# Nanobody substitutions against the RimM PRC barrel domain

Target, the PRC barrel domain of Staphylococcus aureus ribosome maturation factor RimM: ENEFYYSDIIGCTVFDDQETPIGRVINIFETGANDVWVIKGSKEYLIPYIADVVKEVDVENKKIIITPMEGL

Starting nanobody (VHH): EVQLVESGGGLVQPGGSLRLSCAASGRILFIPKMAWYRQAPGKGRELVAGIRVDGRTNYADSVKGRFTISRDNAKNTLYLQMNSLRPEDTAVYYCAARANLWRPVNSDDPDDFDYWGQGTLVTVSS

Modelled complex:
């Protein structure tokens, strides 16, 4: 498991698993169980930082890949 | 899958108060938004209040200042404190949850909520 500073994650461009840009991470907050990333593009999304959702974090290229999940 | 069960409804006099609860159970990892909707007889279902997991809230104009939505993220429980109740607040109140991460949290469209409870009746009458 890799640890990332919030400053490494904020500003990254987020893509879905089909490489469609969703938005940029603009904020991170904690819920006690996991960090939650606030992603803003044309719309706003709240994405939990868990392995089933966040598939790749490339801080050097400011790129994050997530995959859709339902009923977790 | 998620199950939602509302409680706390009942008969109350105008000006009174009720506190509704909604317990979410099942295979729950993350619920980015929950909301209360209500439906009066012969009318469509309308938003009462919504709350995001980050704590941001929104309210229908008709309930602002009288109703307070809250949630306990650790218990996956949603609440609605209803004060200064009026006869026009009489309706079945529904708990709704969005678990689909690909739906934006800044929408109150009922079609964007994946799970719904069975409802709890609130009657405000003298």
């Amino acid at each position: 498991e890799n640890e990332f500073y919030y400053s490494d994650i904020i500003g990254c461009t987020v893509f879905d698993d089909q490489e469609t840009p969703i938005g940029r991470v603009i904020n991170i907050f904690e819920t006690g169980a996991n960090d939650v990333w606030v992603i803003k593009g044309s719309k706003e999304y709240l994405i939990p930082y868990i392995a089933d959702v966040v598939k790749e974090v490339d801080v050097e290229n400011k790129k994050i890949i997530i995959t859709p999940m339902e009923g977790l | 899958e998620v199950q939602l069960v509302e409680s706390g409804g009942g008969l109350v006099q105008p000006g009174g108060s009720l506190r509704l609860s909604c317990a979410a159970s099942g295979r729950i990892l993350f619920i980015p938004k929950m909301a209360w909707y209500r439906q009066a007889p012969g009318k469509g279902r309308e938003l009462v209040a919504g709350i995001r997991v980050d704590g941001r809230t929104n309210y229908a104009d008709s309930v602002k200042g009288r109703f307070t939505i809250s949630r306990d993220n650790a218990k996956n429980t949603l609440y609605l404190q209803m004060n200064s109740l009026r006869p026009e607040d009489t309706a079945v109140y529904y708990c709704a949850a969005r678990a689909n991460l690909w739906r934006p949290v800044n929408s109150d469209d009922p079609d964007d909520f994946d799970y719904w409870g069975q409802g709890t009746l609130v009657t405000v009458s003298s």

The target site included the strand from E44 to P48, neighbouring strand residues such as F29 and V36, and loop residues including the C-terminal L72. Numbering is sequential along each chain and follows no antibody scheme. All structures and binding outcomes here were computed, not measured.

## Trial 1: R98→L and A99→R

With R98→L and A99→R in CDR3, the predicted interaction with the target benefited. The starting nanobody could not be placed reliably, whereas this variant adopted a defined pose. L98 made no lasting target contact, and R99 only grazed target G71 and L72, so direct contacts explained little. Exchanging a charge for a hydrophobic side chain at the base of CDR3 may have settled the loop, but neither substitution was tested alone. The pair became the current lead.

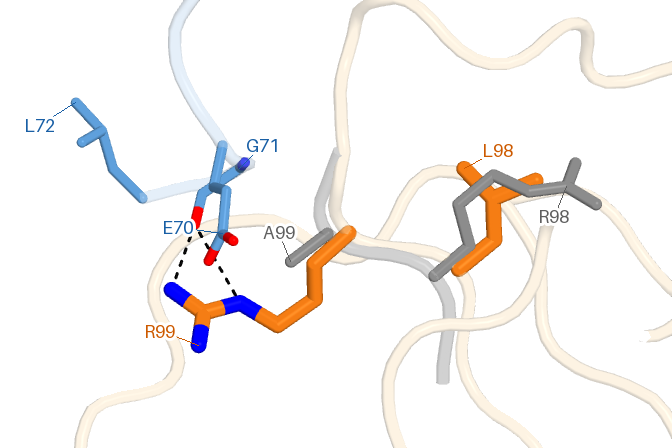
R98→L and A99→R near target E70, G71 and L72, with old side chains in gray, new ones in orange and target residues in blue. These views use one predicted model apiece and draw its polar contacts as dashes; only those that persist from model to model count as bonds in the text.

## Trial 2: R99→N and R103→Y

The form carrying R99→N and R103→Y in CDR3 was predicted to grip the target less tightly than the current lead. N99 lay against target G71 and L72 and formed backbone hydrogen bonds with both, while Y103, like the arginine before it, only brushed target Y45. Elsewhere, binder L101 traded target M69 for I47 and L72, and binder N106 lost its hold on target E44. Gains at the target's tail may have been outweighed by that loss on the strand. The pair was dropped.

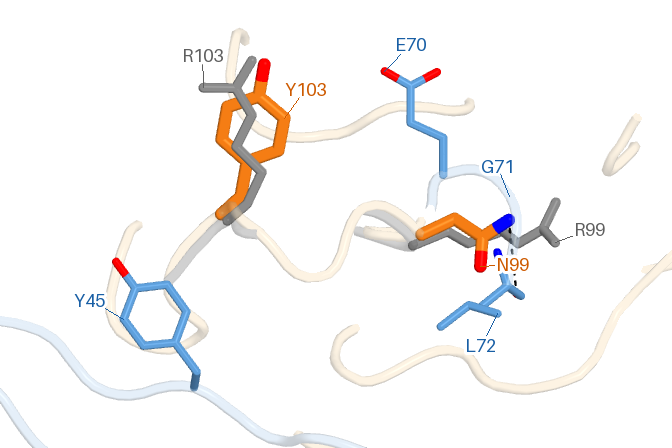
R99→N and R103→Y with target Y45, E70, G71 and L72.

## Trial 3: D54→M and R103→S

Per the model, D54→M in CDR2 with R103→S in CDR3 probably lowered affinity by a large margin. In the current lead, D54 rested on target F29 and R103 made glancing contact with target Y45. Methionine might seem a good partner for an aromatic ring, but the variant had no dependable pose. The loss could not be assigned to either substitution, and neither was kept.

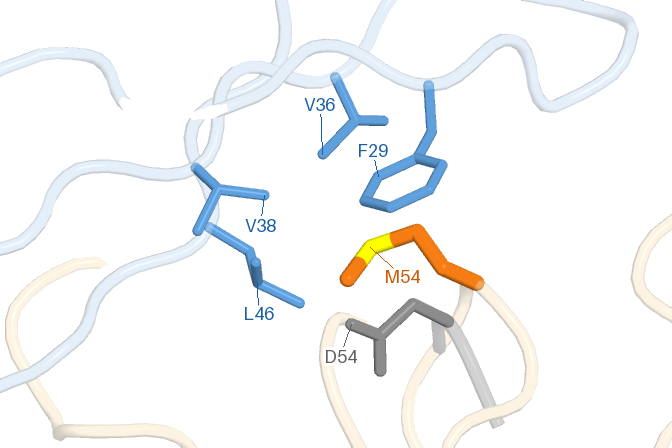
D54→M with target F29, V36, V38 and L46.

## Trial 4: V105→M

The modelled interaction between the target and the V105→M variant suffered. V105, in CDR3, had formed a backbone-to-backbone hydrogen bond with target E44 and packed against E44 and L46. With methionine, the binder was no longer placed with confidence. Valine's short, β-branched side chain favors an extended backbone, which plausibly suited pairing with this target strand. V105 stayed.

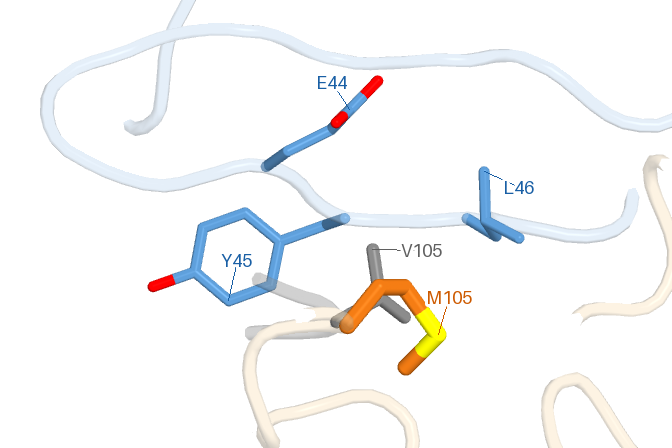
V105→M with target E44, Y45 and L46.

## Trial 5: D54→Y and N100→S

The form with D54→Y in CDR2 and N100→S in CDR3 was computed to hold the target less tightly. Y54 kept the contact with target F29, reached V38 and L46, and hydrogen-bonded to E44. N100 had skimmed target E70 and G71, whereas S100 had no consistent partner. Binder R52 and R56 both lost their salt bridges to target E44, which may have cost more than the ring's extra packing returned. The current lead was unchanged.

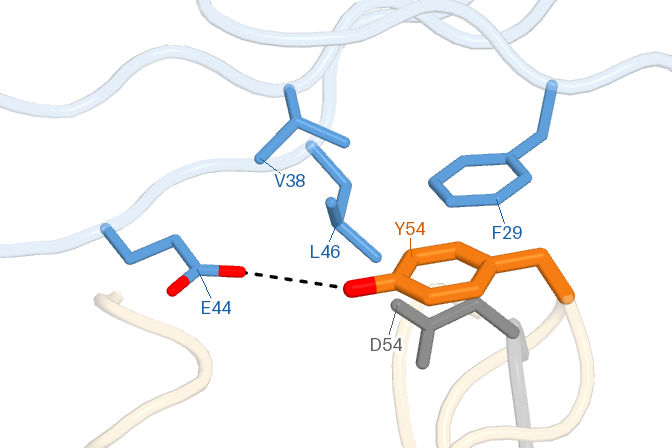
D54→Y with target F29, V38, E44 and L46.

## Trial 6: R103→L and N106→Y

According to the model, R103→L with N106→Y, both in CDR3, probably reduced affinity. N106 had sat against target E44 and hydrogen-bonded to its backbone, while R103 had only a marginal contact with target Y45. No reliable pose emerged for the variant. A bulky ring may have been unable to replace the small polar side chain at 106, although the change at 103 could also have contributed. Both were discarded.

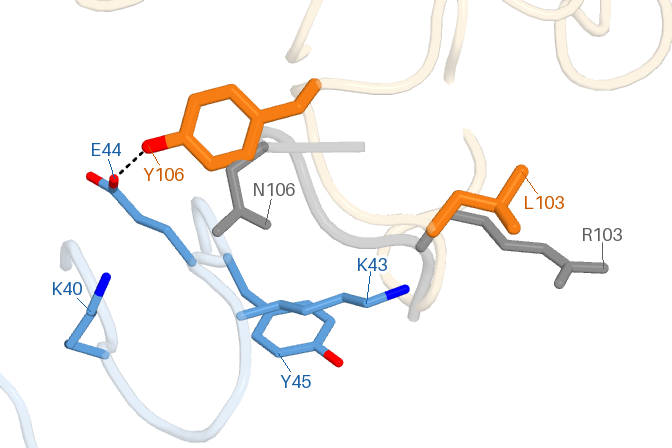
R103→L and N106→Y with target K40, K43, E44 and Y45.

## Trial 7: R99→A and L101→Y

With R99→A and L101→Y in CDR3, the predicted interaction was essentially unaffected. L101 had packed against target P48, V53 and M69. Tyrosine kept those partners, added I47 and P68, and hydrogen-bonded to the backbone of T67 and M69. A99 scarcely reached target M69, and binder N106 lost its hydrogen bond to target E44, so gains and losses may have cancelled. Arginine at 99 appeared dispensable in this combination, but the pair was not adopted.

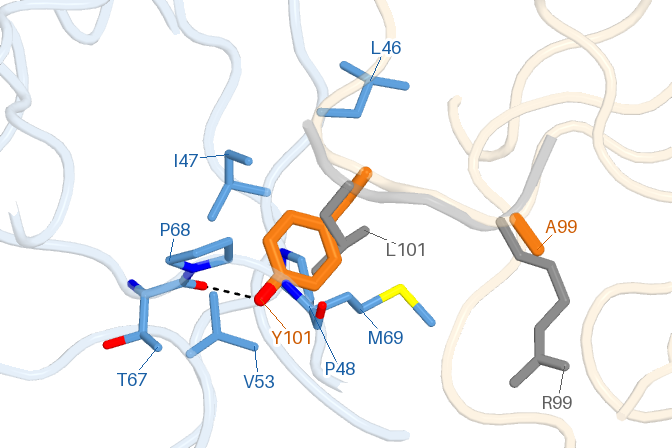
R99→A and L101→Y with target I47, P48, V53, T67, P68 and M69.

## Trial 8: R99→N

The R99→N form of the binder was predicted to grip the target less tightly. R99 had only lightly touched target G71 and L72, yet replacing it with asparagine left no trustworthy pose. Such faint contacts did not explain the result, and an effect on CDR3 shape was one possibility. Asparagine here had also been part of the setback in trial 2. R99 stayed.

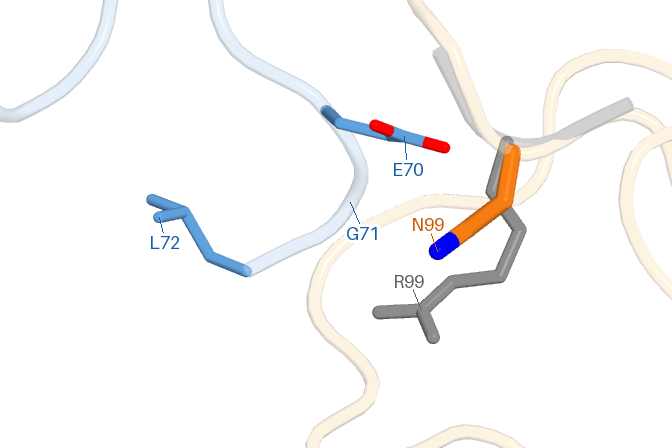
R99→N with target E70, G71 and L72.

## Trial 9: N106→D

Per the model, N106→D in CDR3 probably boosted affinity slightly. Aspartate, nearly the same shape as asparagine, preserved the packing against target E44 and the hydrogen bond to its backbone. It added a salt bridge to target K40 and contact with K43, and binder L101 picked up target I47. The nearby lysines likely favored the new negative charge, while repulsion from E44 may have limited the gain. This variant became the current lead.

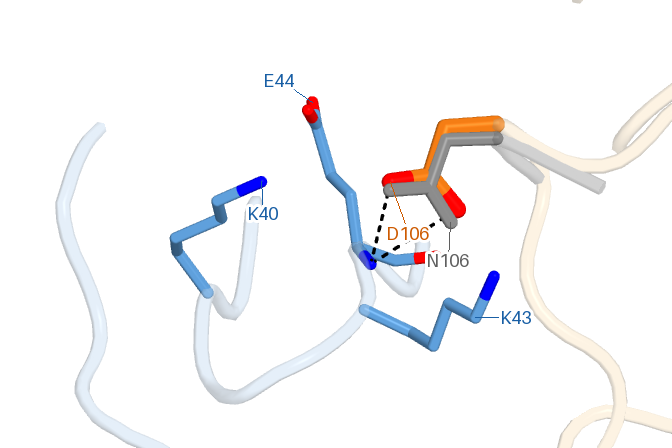
N106→D with target K40, K43 and E44.

## Trial 10: L101→Y

The computed interaction between the target and the L101→Y variant suffered. In CDR3 of the current lead, leucine lay on a hydrophobic patch formed by target I47, P48 and V53. Tyrosine covered these plus P68, M69 and L72, with hydrogen bonds to the backbone of T67 and M69. The wider contacts did not account for the decline. The even result in trial 7 had come with alanine at 99 and asparagine at 106, so tyrosine's effect may have depended on the rest of the loop. L101 was retained.

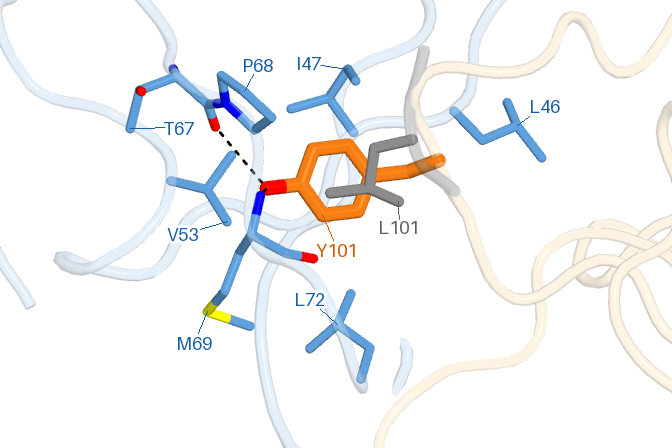
L101→Y with target I47, V53, T67, P68, M69 and L72.

## Trial 11: F30→Y

The F30→Y form, altered in CDR1, was modelled as gripping the target about as tightly as the current lead. Phenylalanine had rested on target V36, L46 and P48. Tyrosine kept V36 and P48 and exchanged the L46 packing for a hydrogen bond to that residue's backbone. Binder W102 gained a hydrogen bond to the backbone of target P68, while binder P32 lost contact with target L46. The patch seemed to accept either ring, and F30 remained.

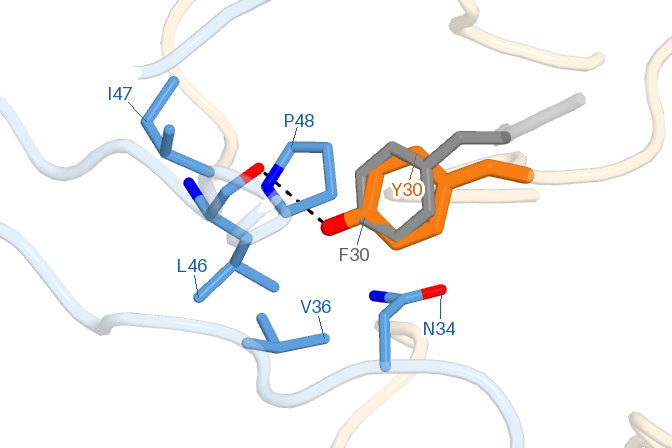
F30→Y with target N34, V36, L46, I47 and P48.

## Trial 12: R99→V and W102→D

In the model, R99→V with W102→D, both in CDR3, probably left affinity about the same. W102 had spread across target D16, I22, I66, T67 and P68, of which aspartate kept only P68. Position 99 moved from target L72 to packing against E70 and a backbone hydrogen bond with G71. Binder Y115 also engaged target E70, while binder D106 lost its salt bridge to target K40. New contacts along the target's tail may have offset the missing tryptophan. The pair was not carried forward.

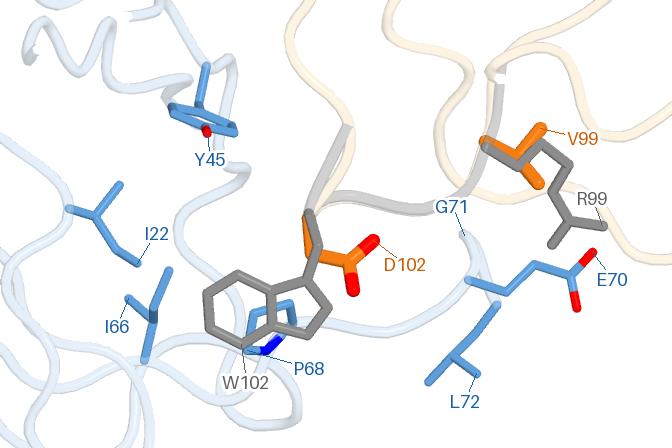
R99→V and W102→D with target I22, I66, P68, E70, G71 and L72.

## Trial 13: V105→Y

With V105→Y in CDR3, the predicted interaction suffered. Tyrosine lay against target E44, Y45 and L46 but lacked valine's backbone hydrogen bond to E44. The pose shifted, breaking the salt bridge from binder R52 to target E44 and separating binder R99 from target L72. As with methionine, a larger side chain without β-branching seemed to fit poorly against the strand. Valine was kept.

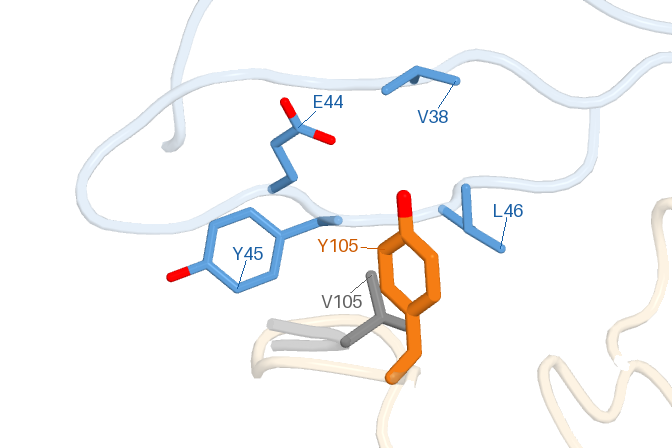
V105→Y with target V38, E44, Y45 and L46.

## Trial 14: V53→L

The V53→L form of the binder was predicted to grip the target more tightly. Valine at this CDR2 position had contacted target F29, and leucine reached both F29 and T31. Its extra length probably covered more of that surface while remaining nonpolar. Binder R99 stopped packing against target L72, but the R52 and R56 salt bridges to target E44 were intact. This variant became the current lead.

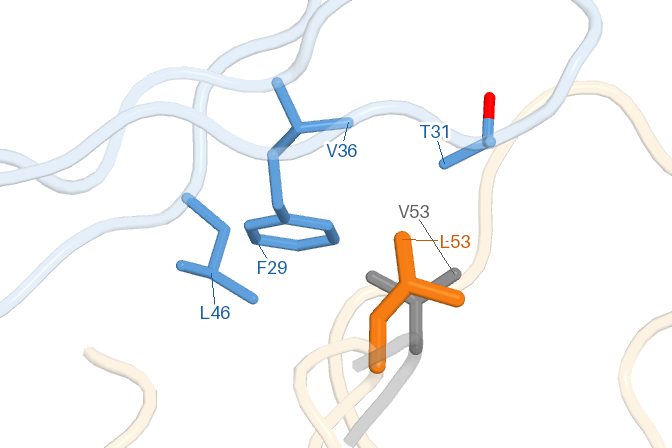
Binder V53→L with target F29, T31, V36 and L46.

## The design with V53→L, R98→L, A99→R and N106→D

The best design overall carried these four substitutions. It was predicted to bind far better than the start, with moderate confidence in its modelled interface.

Final sequence: EVQLVESGGGLVQPGGSLRLSCAASGRILFIPKMAWYRQAPGKGRELVAGIRLDGRTNYADSVKGRFTISRDNAKNTLYLQMNSLRPEDTAVYYCAALRNLWRPVDSDDPDDFDYWGQGTLVTVSS

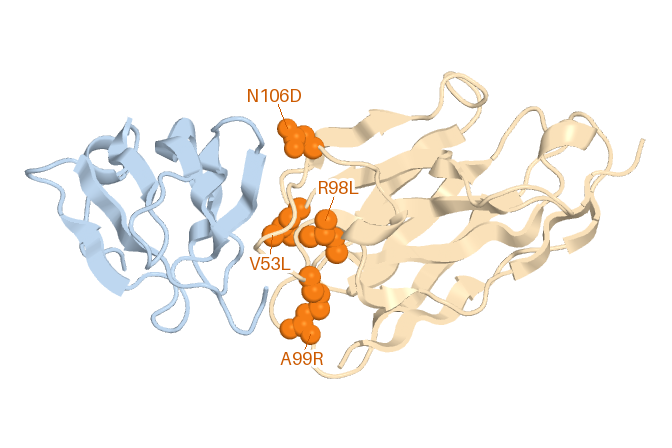
The whole final complex, with the target in pale blue, the binder in pale orange and side chains that differ from the start as orange spheres.

## What the predictions favored for this target

The predictions favored a binder that engaged target E44 from both CDR2 and CDR3. Binder R52 and R56 supplied positive charges for its side chain, while a compact valine at 105 and a small polar residue at 106 bonded to its backbone. Aspartate was slightly preferred to asparagine at 106, although its salt bridge to target K40 was absent from the final model.

Around this polar centre, the favored contacts were largely hydrophobic. They came from an aromatic ring at binder position 30 on target V36 and P48, leucine at 53 on target F29 and T31, and leucine at 101 on target I47, P48, V53 and L72. Binder P32 lay against target L46, and P104 against target K43 and Y45. Binder W102 covered target D16, I22 and P68, though it was replaceable alongside R99→V. Binder L98 and R99 helped as a pair despite little direct contact.

The predictions disfavored methionine or tyrosine at binder position 105, asparagine at 99, and tyrosine alone at 101. Variants that replaced D54 or R103, or put tyrosine at 106, also fared worse, but each carried two substitutions. Extra contacts from a larger side chain were a poor guide to predicted affinity, especially when the bonds to target E44 were lost in exchange.